The starting design is a 126-residue nanobody that sits against a DUF6916 domain-containing protein from a Xanthomonadales bacterium, touching it with all three CDR loops. The structures and binding effects described here are all computed, and none has been measured.

Target sequence: MNLTKSFFDNLDNKQFQLQIGEEEYLDLNLVEIKSIKSETIPNGQIEPFSLLFQSTDKRVFEQNTFLIKSDSTDDIHLFLVPIGANERGTQYEAIFT

Starting design: QVQLVESGGGLVQAGDSLRLSCAASGRIFNNSLMAWFRQAPGKEREFVAAIPWGGDKTYYADSVRGRFTISKDNAKNTVNLRMNSLKSEDTAIYYCAAIVGGWSSRFRNADEYDYWGQGTQVTVSS

Co-folded model of the target and the binder:
């Protein structure tokens, strides 16, 4: 399964759960899918893009590879970096380059 | 892209230890999974071990747990497999493989991997 920008763009359900412990999860919503524009894309490389996830938890979980559960896809593993927060909780970014 | 080259294979006796190394050329991003597979004569490739580039969680096939250790060195762009207490059943061609751009829970399936090395032979005589 290739995790491309198109894969994420085409998801009907952008609600996920982030695993933070053996039986502990938080809601994680995919709120932005953004191309990382380049004047040239090297031959044989995937178009770079980023995902912005909004959690509903104000705790900050340090960057790591996390299990992301979904009802609409197989469970996936993504490297997520906390990049900010708002009134709803901490925001995380995944970068595909 | 990523090119993978294995080394460290050879002929050893049962009970011996051996260390395999996988050198990657090109940049490996944190969103990648590195793995070892093996293929014995007449069999399909089977999962051995995996380690995410951006994290420390390791995964092992049941047949090697406790005997094999996967490790990585991000600065040197290498992944290693230390194999202890080798058995004749471990005889196979060992392949380094990679998934880039995140991976699904099906990562033990060889069809999920985008990049493969040429393999290194490990032969364990009794």
């Amino acid at each position: 399964m290739n995790l491309t920008k198109s894969f994420f763009d085409n998801l009907d359900n952008k609600q996920f759960q982030l695993q933070i412990g053996e039986e502990e999860y938080l809601d994680l919503n995919l709120v932005e899918i953004k191309s990382i524009k380049s004047e040239t894309i090297p031959n044989g490389q995937i178009e770079p893009f980023s995902l912005l996830f909004q959690s509903t938890d104000k705790r900050v979980f340090e960057q790591n590879t996390f299990l992301i559960k979904s009802d609409s896809t197989d469970d996936i593993h993504l490297f997520l970096v906390p990049i900010g927060a708002n009134e709803r909780g901490t925001q995380y970014e995944a970068i595909f380059t | 892209q990523v090119q993978l080259v294995e080394s460290g294979g050879g002929l050893v006796q049962a009970g011996d230890s051996l260390r395999l190394s996988c050198a990657a050329s090109g940049r490996i991003f944190n969103n990648s999974l590195m793995a070892w597979f093996r293929q014995a004569p007449g069999k399909e490739r089977e999962f051995v071990a995996a380690i995410p580039w951006g994290g420390d969680k390791t995964y092992y096939a049941d047949s090697v747990r406790g005997r094999f250790t996967i490790s990585k060195d991000n600065a040197k762009n290498t992944v290693n497999l230390r194999m202890n207490s080798l058995k004749s059943e471990d005889t196979a061609i060992y392949y380094c493989a990679a998934i880039v751009g995140g991976w699904s829970s099906r990562f033990r399936n060889a069809d999920e991997y985008d990049y493969w090395g040429q393999g290194t032979q490990v032969t364990v005589s009794s």

Residues are numbered sequentially along each chain, without an antibody numbering scheme. In the binder's CDR1, Phe29 rests on target Thr97, while Asn30 and Asn31 lie against target Phe79, with Asn31 also hydrogen bonding to its backbone. In CDR2, Pro52 leans on target Thr65, and the Gly54 backbone hydrogen bonds to that same threonine.

In CDR3, Trp103 covers target Thr65 and His77, and the backbones of Trp103 and Ser105 pair with those of target His77 and Asp75. Binder Arg106 forms a salt bridge with target Asp74, and binder Glu112 hydrogen bonds to the backbone of target Met1.

## Design 1: F29H/Y59R/G101P

With F29H/Y59R/G101P introduced, predicted affinity falls below that of the starting design. Binder His29 keeps the phenylalanine's contact with target Thr97 and adds hydrogen bonds to it and to the Ile95 backbone. Arg59 hydrogen bonds to target His77, which the tyrosine only grazed, and Pro101 rests more fully on target Phe96 than the glycine did. Binder Asn31 gains a bond to the target Ile95 backbone but loses its packing against Phe79.

New hydrogen bonds may fail to repay the cost of stripping water from polar groups, though no single mutation can be blamed here. The starting design remains the running best.

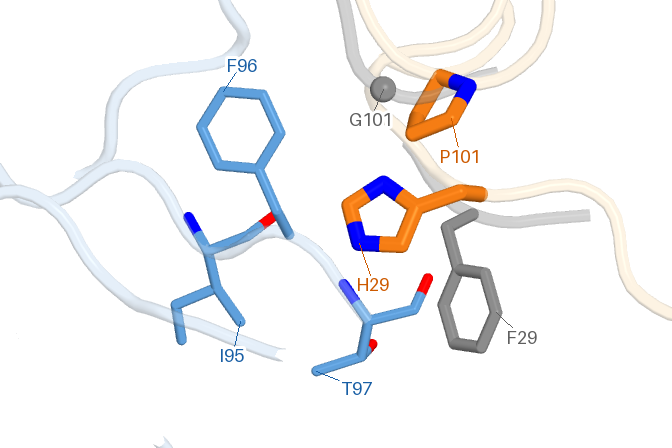
F29H and G101P beside target Ile95, Phe96 and Thr97, with old side chains gray, new ones orange and target residues blue. Each close-up shows one of several predicted models, with close polar atoms joined by dashes; the discussion ignores those that don't recur across predictions.

## Design 2: S105W

According to the prediction, S105W binds far worse than the running best. Binder Ser105 pairs its backbone with target Asp75, whereas the tryptophan variant cannot be placed reliably. Backbone pairing brings two chains close together, probably too close here for a bulky indole.

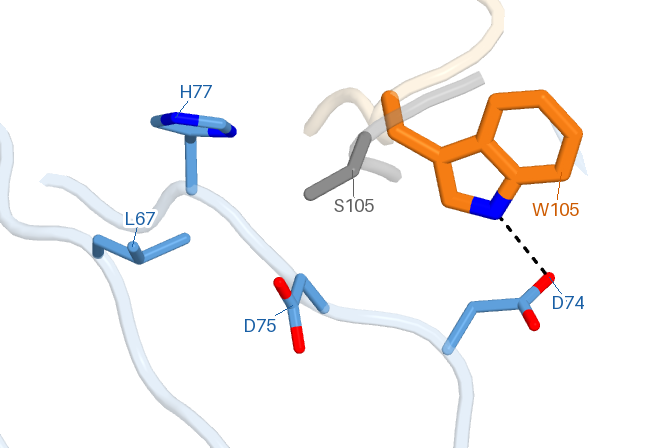
S105W with target Leu67, Asp74, Asp75 and His77.

## Design 3: E112R

E112R is predicted to be a worse binder. Binder Glu112 accepts a hydrogen bond from the backbone of target Met1, while arginine only brushes that residue. Its side chain cannot serve as the acceptor, and its positive charge may be unwelcome near the target's amino terminus.

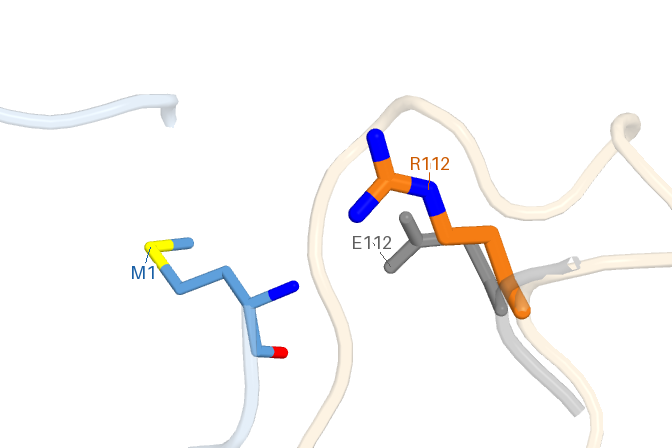
E112R next to target Met1.

## Design 4: G102Q

For G102Q, the computed verdict is a large loss. Binder Gly102 lies in light contact with target Leu3, His77, Leu78 and Phe96, and glutamine leaves the complex without a dependable arrangement. A glycine with so many neighbours may occupy a spot that has no room for a side chain.

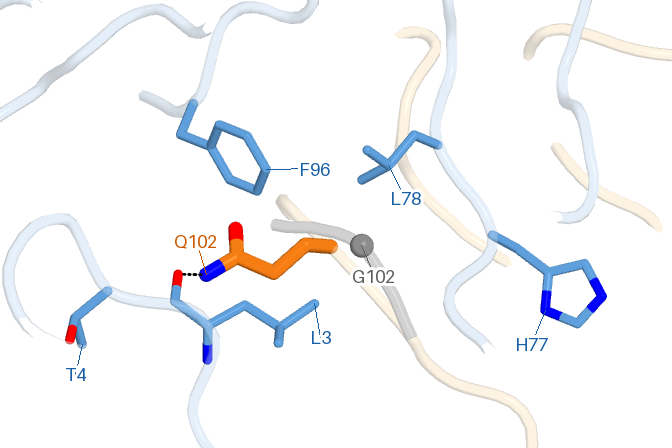
G102Q among target Leu3, Thr4, His77, Leu78 and Phe96.

## Design 5: P52V

Judged against the running best, the P52V variant's predicted hold is much looser. Binder Pro52 sits against target Thr65, and with valine no clear binding mode emerges. Both residues are small and nonpolar, so the loss may reflect the way proline's ring shapes CDR2.

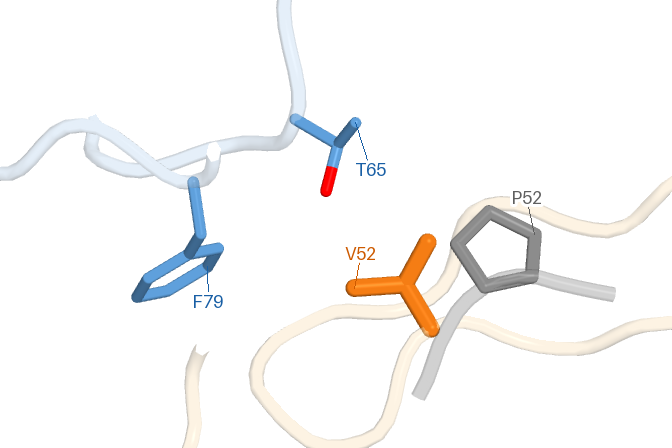
P52V near target Thr65 and Phe79.

## Design 6: W103F

W103F gives a better predicted binder. Phenylalanine keeps the packing against target Thr65 and His77 and the backbone pairing with His77, but gives up the tryptophan's other hydrogen bonds to that histidine. Elsewhere, binder Asn31 trades its packing on target Phe79 for a bond to the Ile95 backbone. Binder Asp56 gains hydrogen bonds to target Asn64, and binder Gly54 loses its backbone pairing with target Thr65.

The smaller ring seems sufficient to cover this patch and may let the other loops settle differently. W103F is carried forward in the new running best.

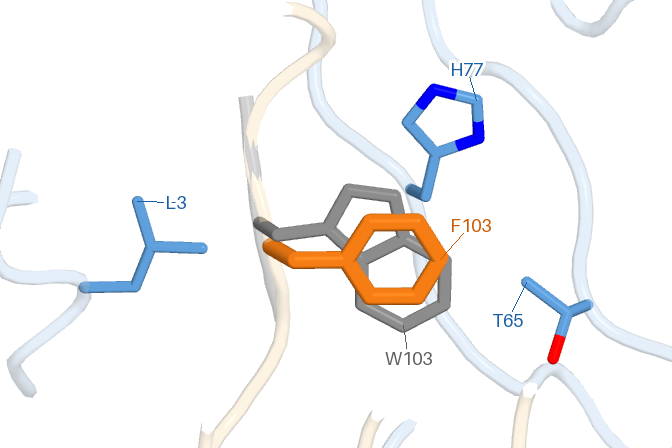
W103F with target Leu3, Thr65 and His77.

## Design 7: P52I/F103L/S104A

With P52I/F103L/S104A introduced, modelled affinity drops sharply. In the running best, Pro52 meets target Thr65, Phe103 covers target Thr65 and His77, and Ser104 touches target Met1. The variant has no trustworthy placement. It removes a rigid ring, an aromatic face and a hydroxyl at once, so their effects cannot be separated.

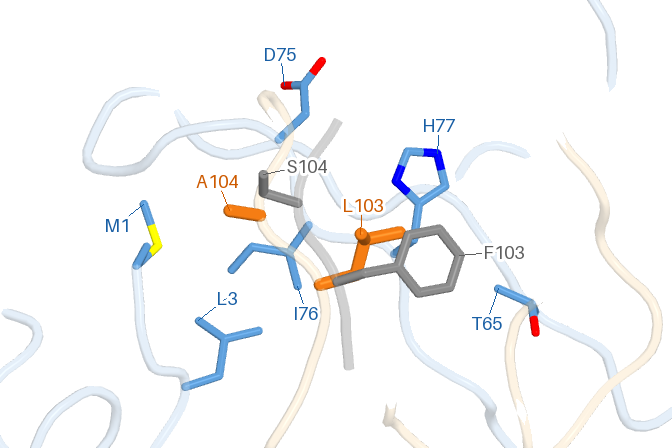
F103L and S104A with target Met1, Leu3, Thr65, Asp75, Ile76 and His77.

## Design 8: N31K

The prediction has N31K binding far worse than the running best. Binder Asn31 hydrogen bonds to the backbones of target Phe79 and Ile95, and with lysine the binder's position becomes uncertain. A short amide can both donate and accept hydrogen bonds. Lysine's long side chain only donates, and probably cannot bridge the same groups.

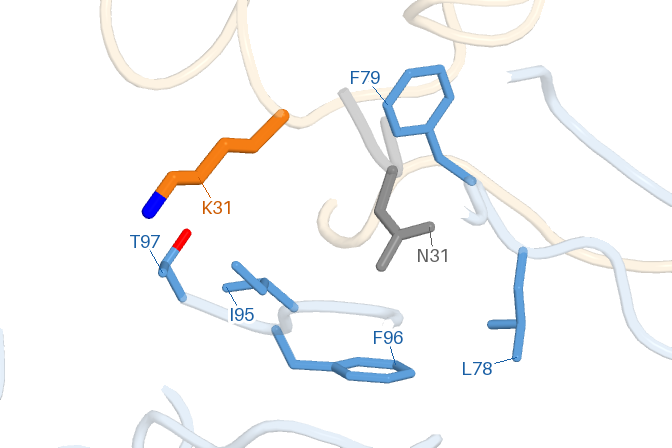
N31K laid onto the earlier design's pose, with target Leu78, Phe79, Ile95, Phe96 and Thr97.

## Design 9: G55P/G101S/F103T

G55P/G101S/F103T is expected to be a much worse binder. Binder Gly55 skims target Asn64, Thr65 and Phe79, Gly101 skims target Leu3 and Phe96, and Phe103 lies over target Thr65 and His77. No convincing complex results from replacing them. Lost glycine flexibility and lost aromatic surface are both plausible causes.

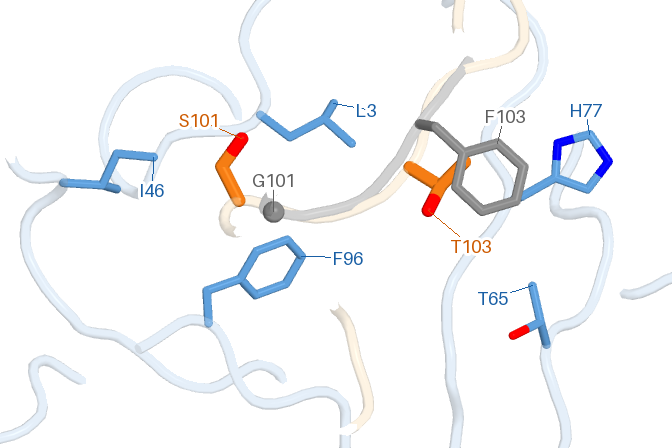
F103T and G101S with target Leu3, Ile46, Thr65, His77 and Phe96.

## Design 10: G55L

The verdict on G55L is a large predicted loss. Binder Gly55 makes only glancing contact with target Asn64, Thr65 and Phe79, yet adding a leucine side chain leaves the interface unresolved. This part of CDR2 may lack the space, or it may need backbone angles that glycine adopts most easily.

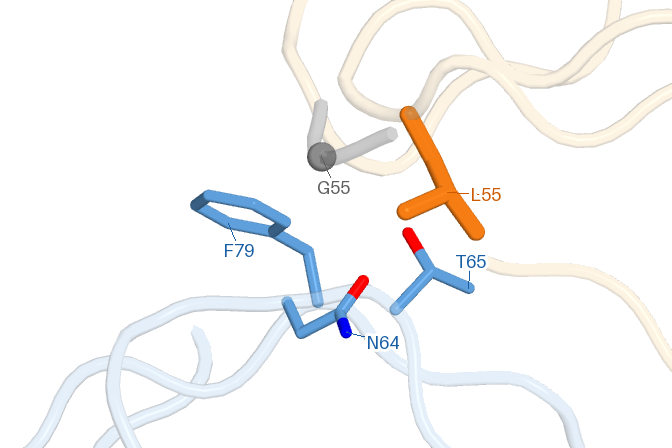
G55L beside target Asn64, Thr65 and Phe79.

## Design 11: N30R/P52I/F103H

Compared with the running best, N30R/P52I/F103H has a far looser computed grip. The original side chains rest on target Phe79, Thr65 and His77, while their replacements cannot be located with confidence. Losing binder Pro52 is a reasonable suspect given P52V, but the added charge at 30 and the more polar ring at 103 could also contribute.

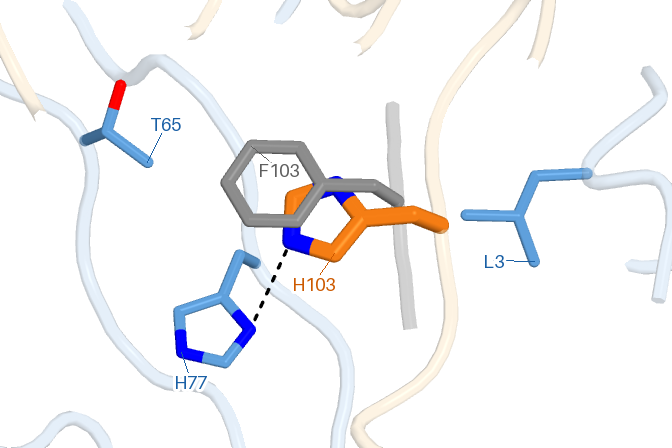
F103H with target Leu3, Thr65 and His77.

## Design 12: E112D

E112D makes a worse binder in the prediction. In the running best, Glu112 only just reaches target Met1, and aspartate keeps no consistent contact with the target. The charge is unchanged, which points to side-chain length, although so faint a contact explains the loss only partly.

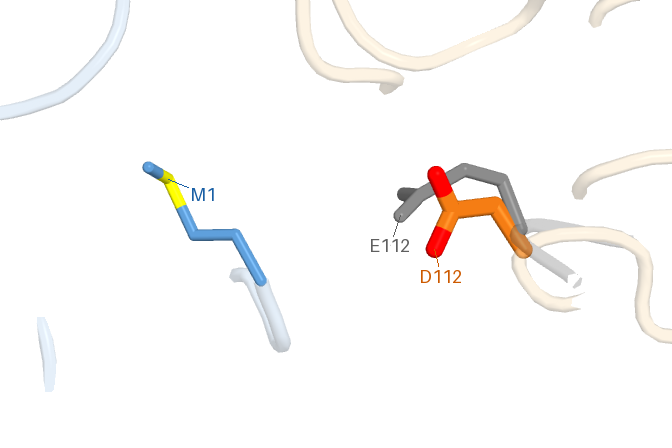
E112D and target Met1.

## Design 13: D56H

With D56H introduced, predicted affinity falls steeply. Binder Asp56 hydrogen bonds to target Asn64 through both backbone and side chain, whereas the histidine variant finds no well-defined seat. The cause could be the missing carboxylate or the difficulty of fitting a ring into this loop.

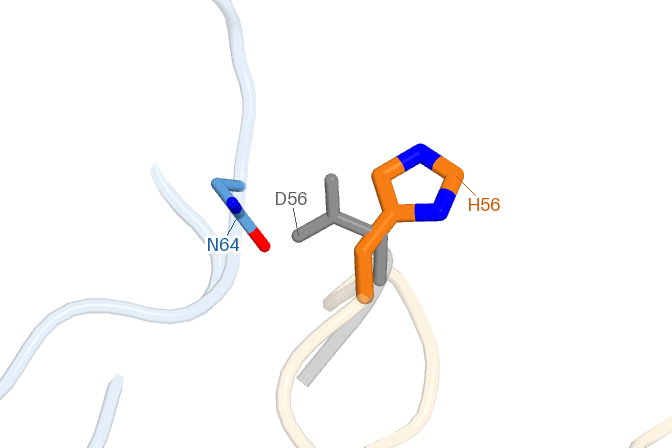
D56H laid onto the earlier design's pose, beside target Asn64.

## Design 14: K57R/F103T/S104I

According to the prediction, K57R/F103T/S104I binds far worse than the running best. Before mutation, binder Lys57 bonds to the backbone of target Thr65, Phe103 covers target Thr65 and His77, and Ser104 meets target Met1. Afterwards no contacts can be assigned reliably. Threonine probably covers less surface than the ring at 103, but the larger residues at 57 and 104 may share the blame.

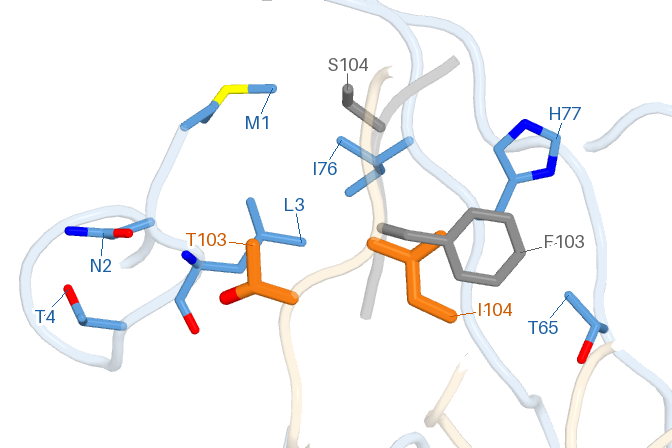
F103T and S104I laid onto the earlier design's pose, with target Met1, Asn2, Leu3, Thr4, Thr65, Ile76 and His77.

## Design 15: G102S

G102S is modelled as a much worse binder. Binder Gly102 lightly touches target Leu3, His77 and Leu78, and even serine leaves the binding geometry in doubt. Together with G102Q, this suggests that the position needs glycine's minimal size or its backbone freedom.

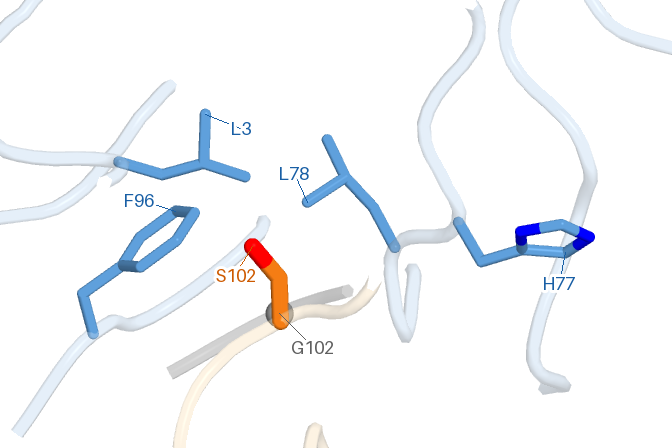
G102S among target Leu3, His77, Leu78 and Phe96.

## Design 16: N31I

For N31I, the predicted verdict is a heavy loss. Isoleucine's side chain cannot reproduce the hydrogen bonds from binder Asn31 to the target backbone at Phe79 and Ile95, and the variant has no settled orientation. Although those target residues are hydrophobic, both N31K and N31I suggest that matching their polar backbone is what counts here.

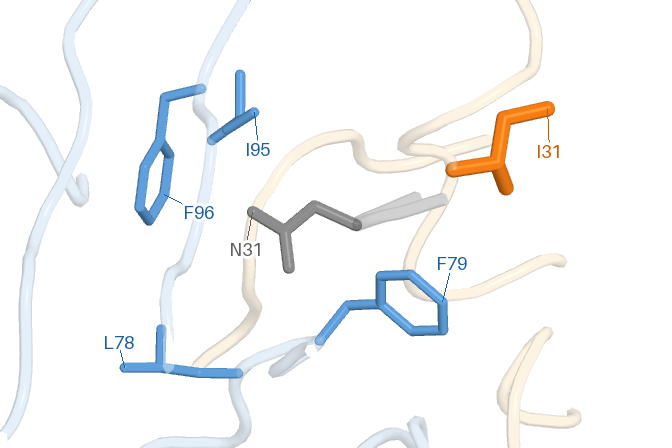
N31I with target Leu78, Phe79, Ile95 and Phe96.

## Design 17: S104A

S104A yields a far worse predicted binder. Binder Ser104 lies against target Met1, and the alanine variant gives no credible fit. Only a hydroxyl is removed, so that group appears important, perhaps for the shape of CDR3. The Met1 contact alone does not explain so large an effect.

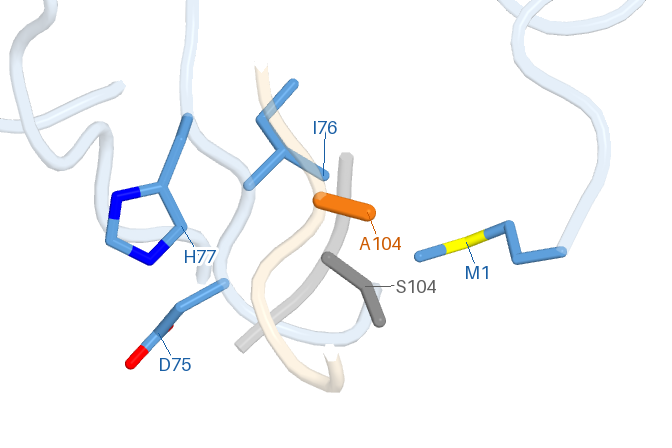
S104A laid onto the earlier design's pose, with target Met1, Asp75, Ile76 and His77.

## Design 18: D56G/S104T/R108K

With D56G/S104T/R108K introduced, predicted affinity rises sharply. Binder Thr104 nestles against target Leu3 and Asp74, whereas serine touched Met1. Gly56 gives up the aspartate's hydrogen bonds and merely grazes target Asn64, and neither arginine nor lysine at 108 has a lasting target contact.

Around them, binder Asn31 regains its packing on target Phe79, and binder Gly55 replaces Gly54 in bonding to target Thr65. Binder Ser105 exchanges a hydrogen bond to target His77 for one to Asp74.

Threonine keeps the hydroxyl that alanine and isoleucine lack, and its extra methyl may improve the packing. Glycine at 56 may let CDR2 relax, which would suggest that D56H suffers more from bulk than from lost bonds. No mutation is isolated, so the gain belongs to the set, and all three are carried forward.

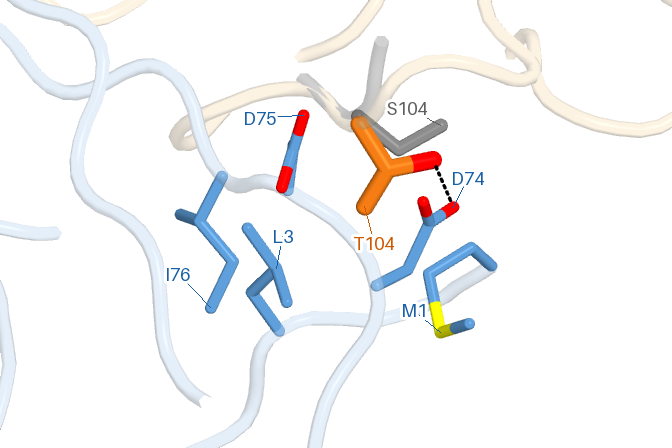
S104T with target Met1, Leu3, Asp74, Asp75 and Ile76.

## The resulting design

The best design overall is design 18, which carries D56G/W103F/S104T/R108K relative to the start. It is predicted to bind far better than the starting design, and its interface is modelled with confidence.

Final sequence: QVQLVESGGGLVQAGDSLRLSCAASGRIFNNSLMAWFRQAPGKEREFVAAIPWGGGKTYYADSVRGRFTISKDNAKNTVNLRMNSLKSEDTAIYYCAAIVGGFTSRFKNADEYDYWGQGTQVTVSS

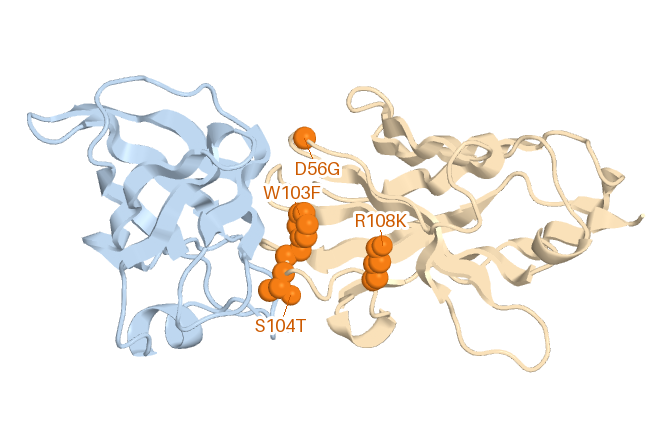
The whole final complex, with the target pale blue, the binder pale orange and the side chains that differ from the start as orange spheres.

## What this target wants from a binder

The predictions favor a CDR3 whose backbone at 103 and 105 pairs with target His77 and Asp75. They prefer glycine at 102, phenylalanine over tryptophan at 103, and a small hydroxyl-bearing residue at 104, with threonine in the best combination. Serine suits 105, beside target Asp74, and glutamate at 112 has the reach to bond with the target Met1 backbone.

In CDR1, the favored design rests Phe29 and Asn30 on target Thr97 and Phe79, and uses the amide of Asn31 to bridge the target backbone at Phe79 and Ile95. In CDR2, it holds target Thr65 with Pro52 and the Gly55 backbone, and accommodates glycine at 56.

The predictions argue against adding side chains at binder positions 55 and 102, placing rings at 56 and 105, replacing Asn31 or Pro52, removing the hydroxyl at 104, and shortening Glu112 or reversing its charge. Overall, they favor compact side chains that let the loops lie close to the target's backbone, and extra hydrogen bonds alone do not ensure better predicted binding.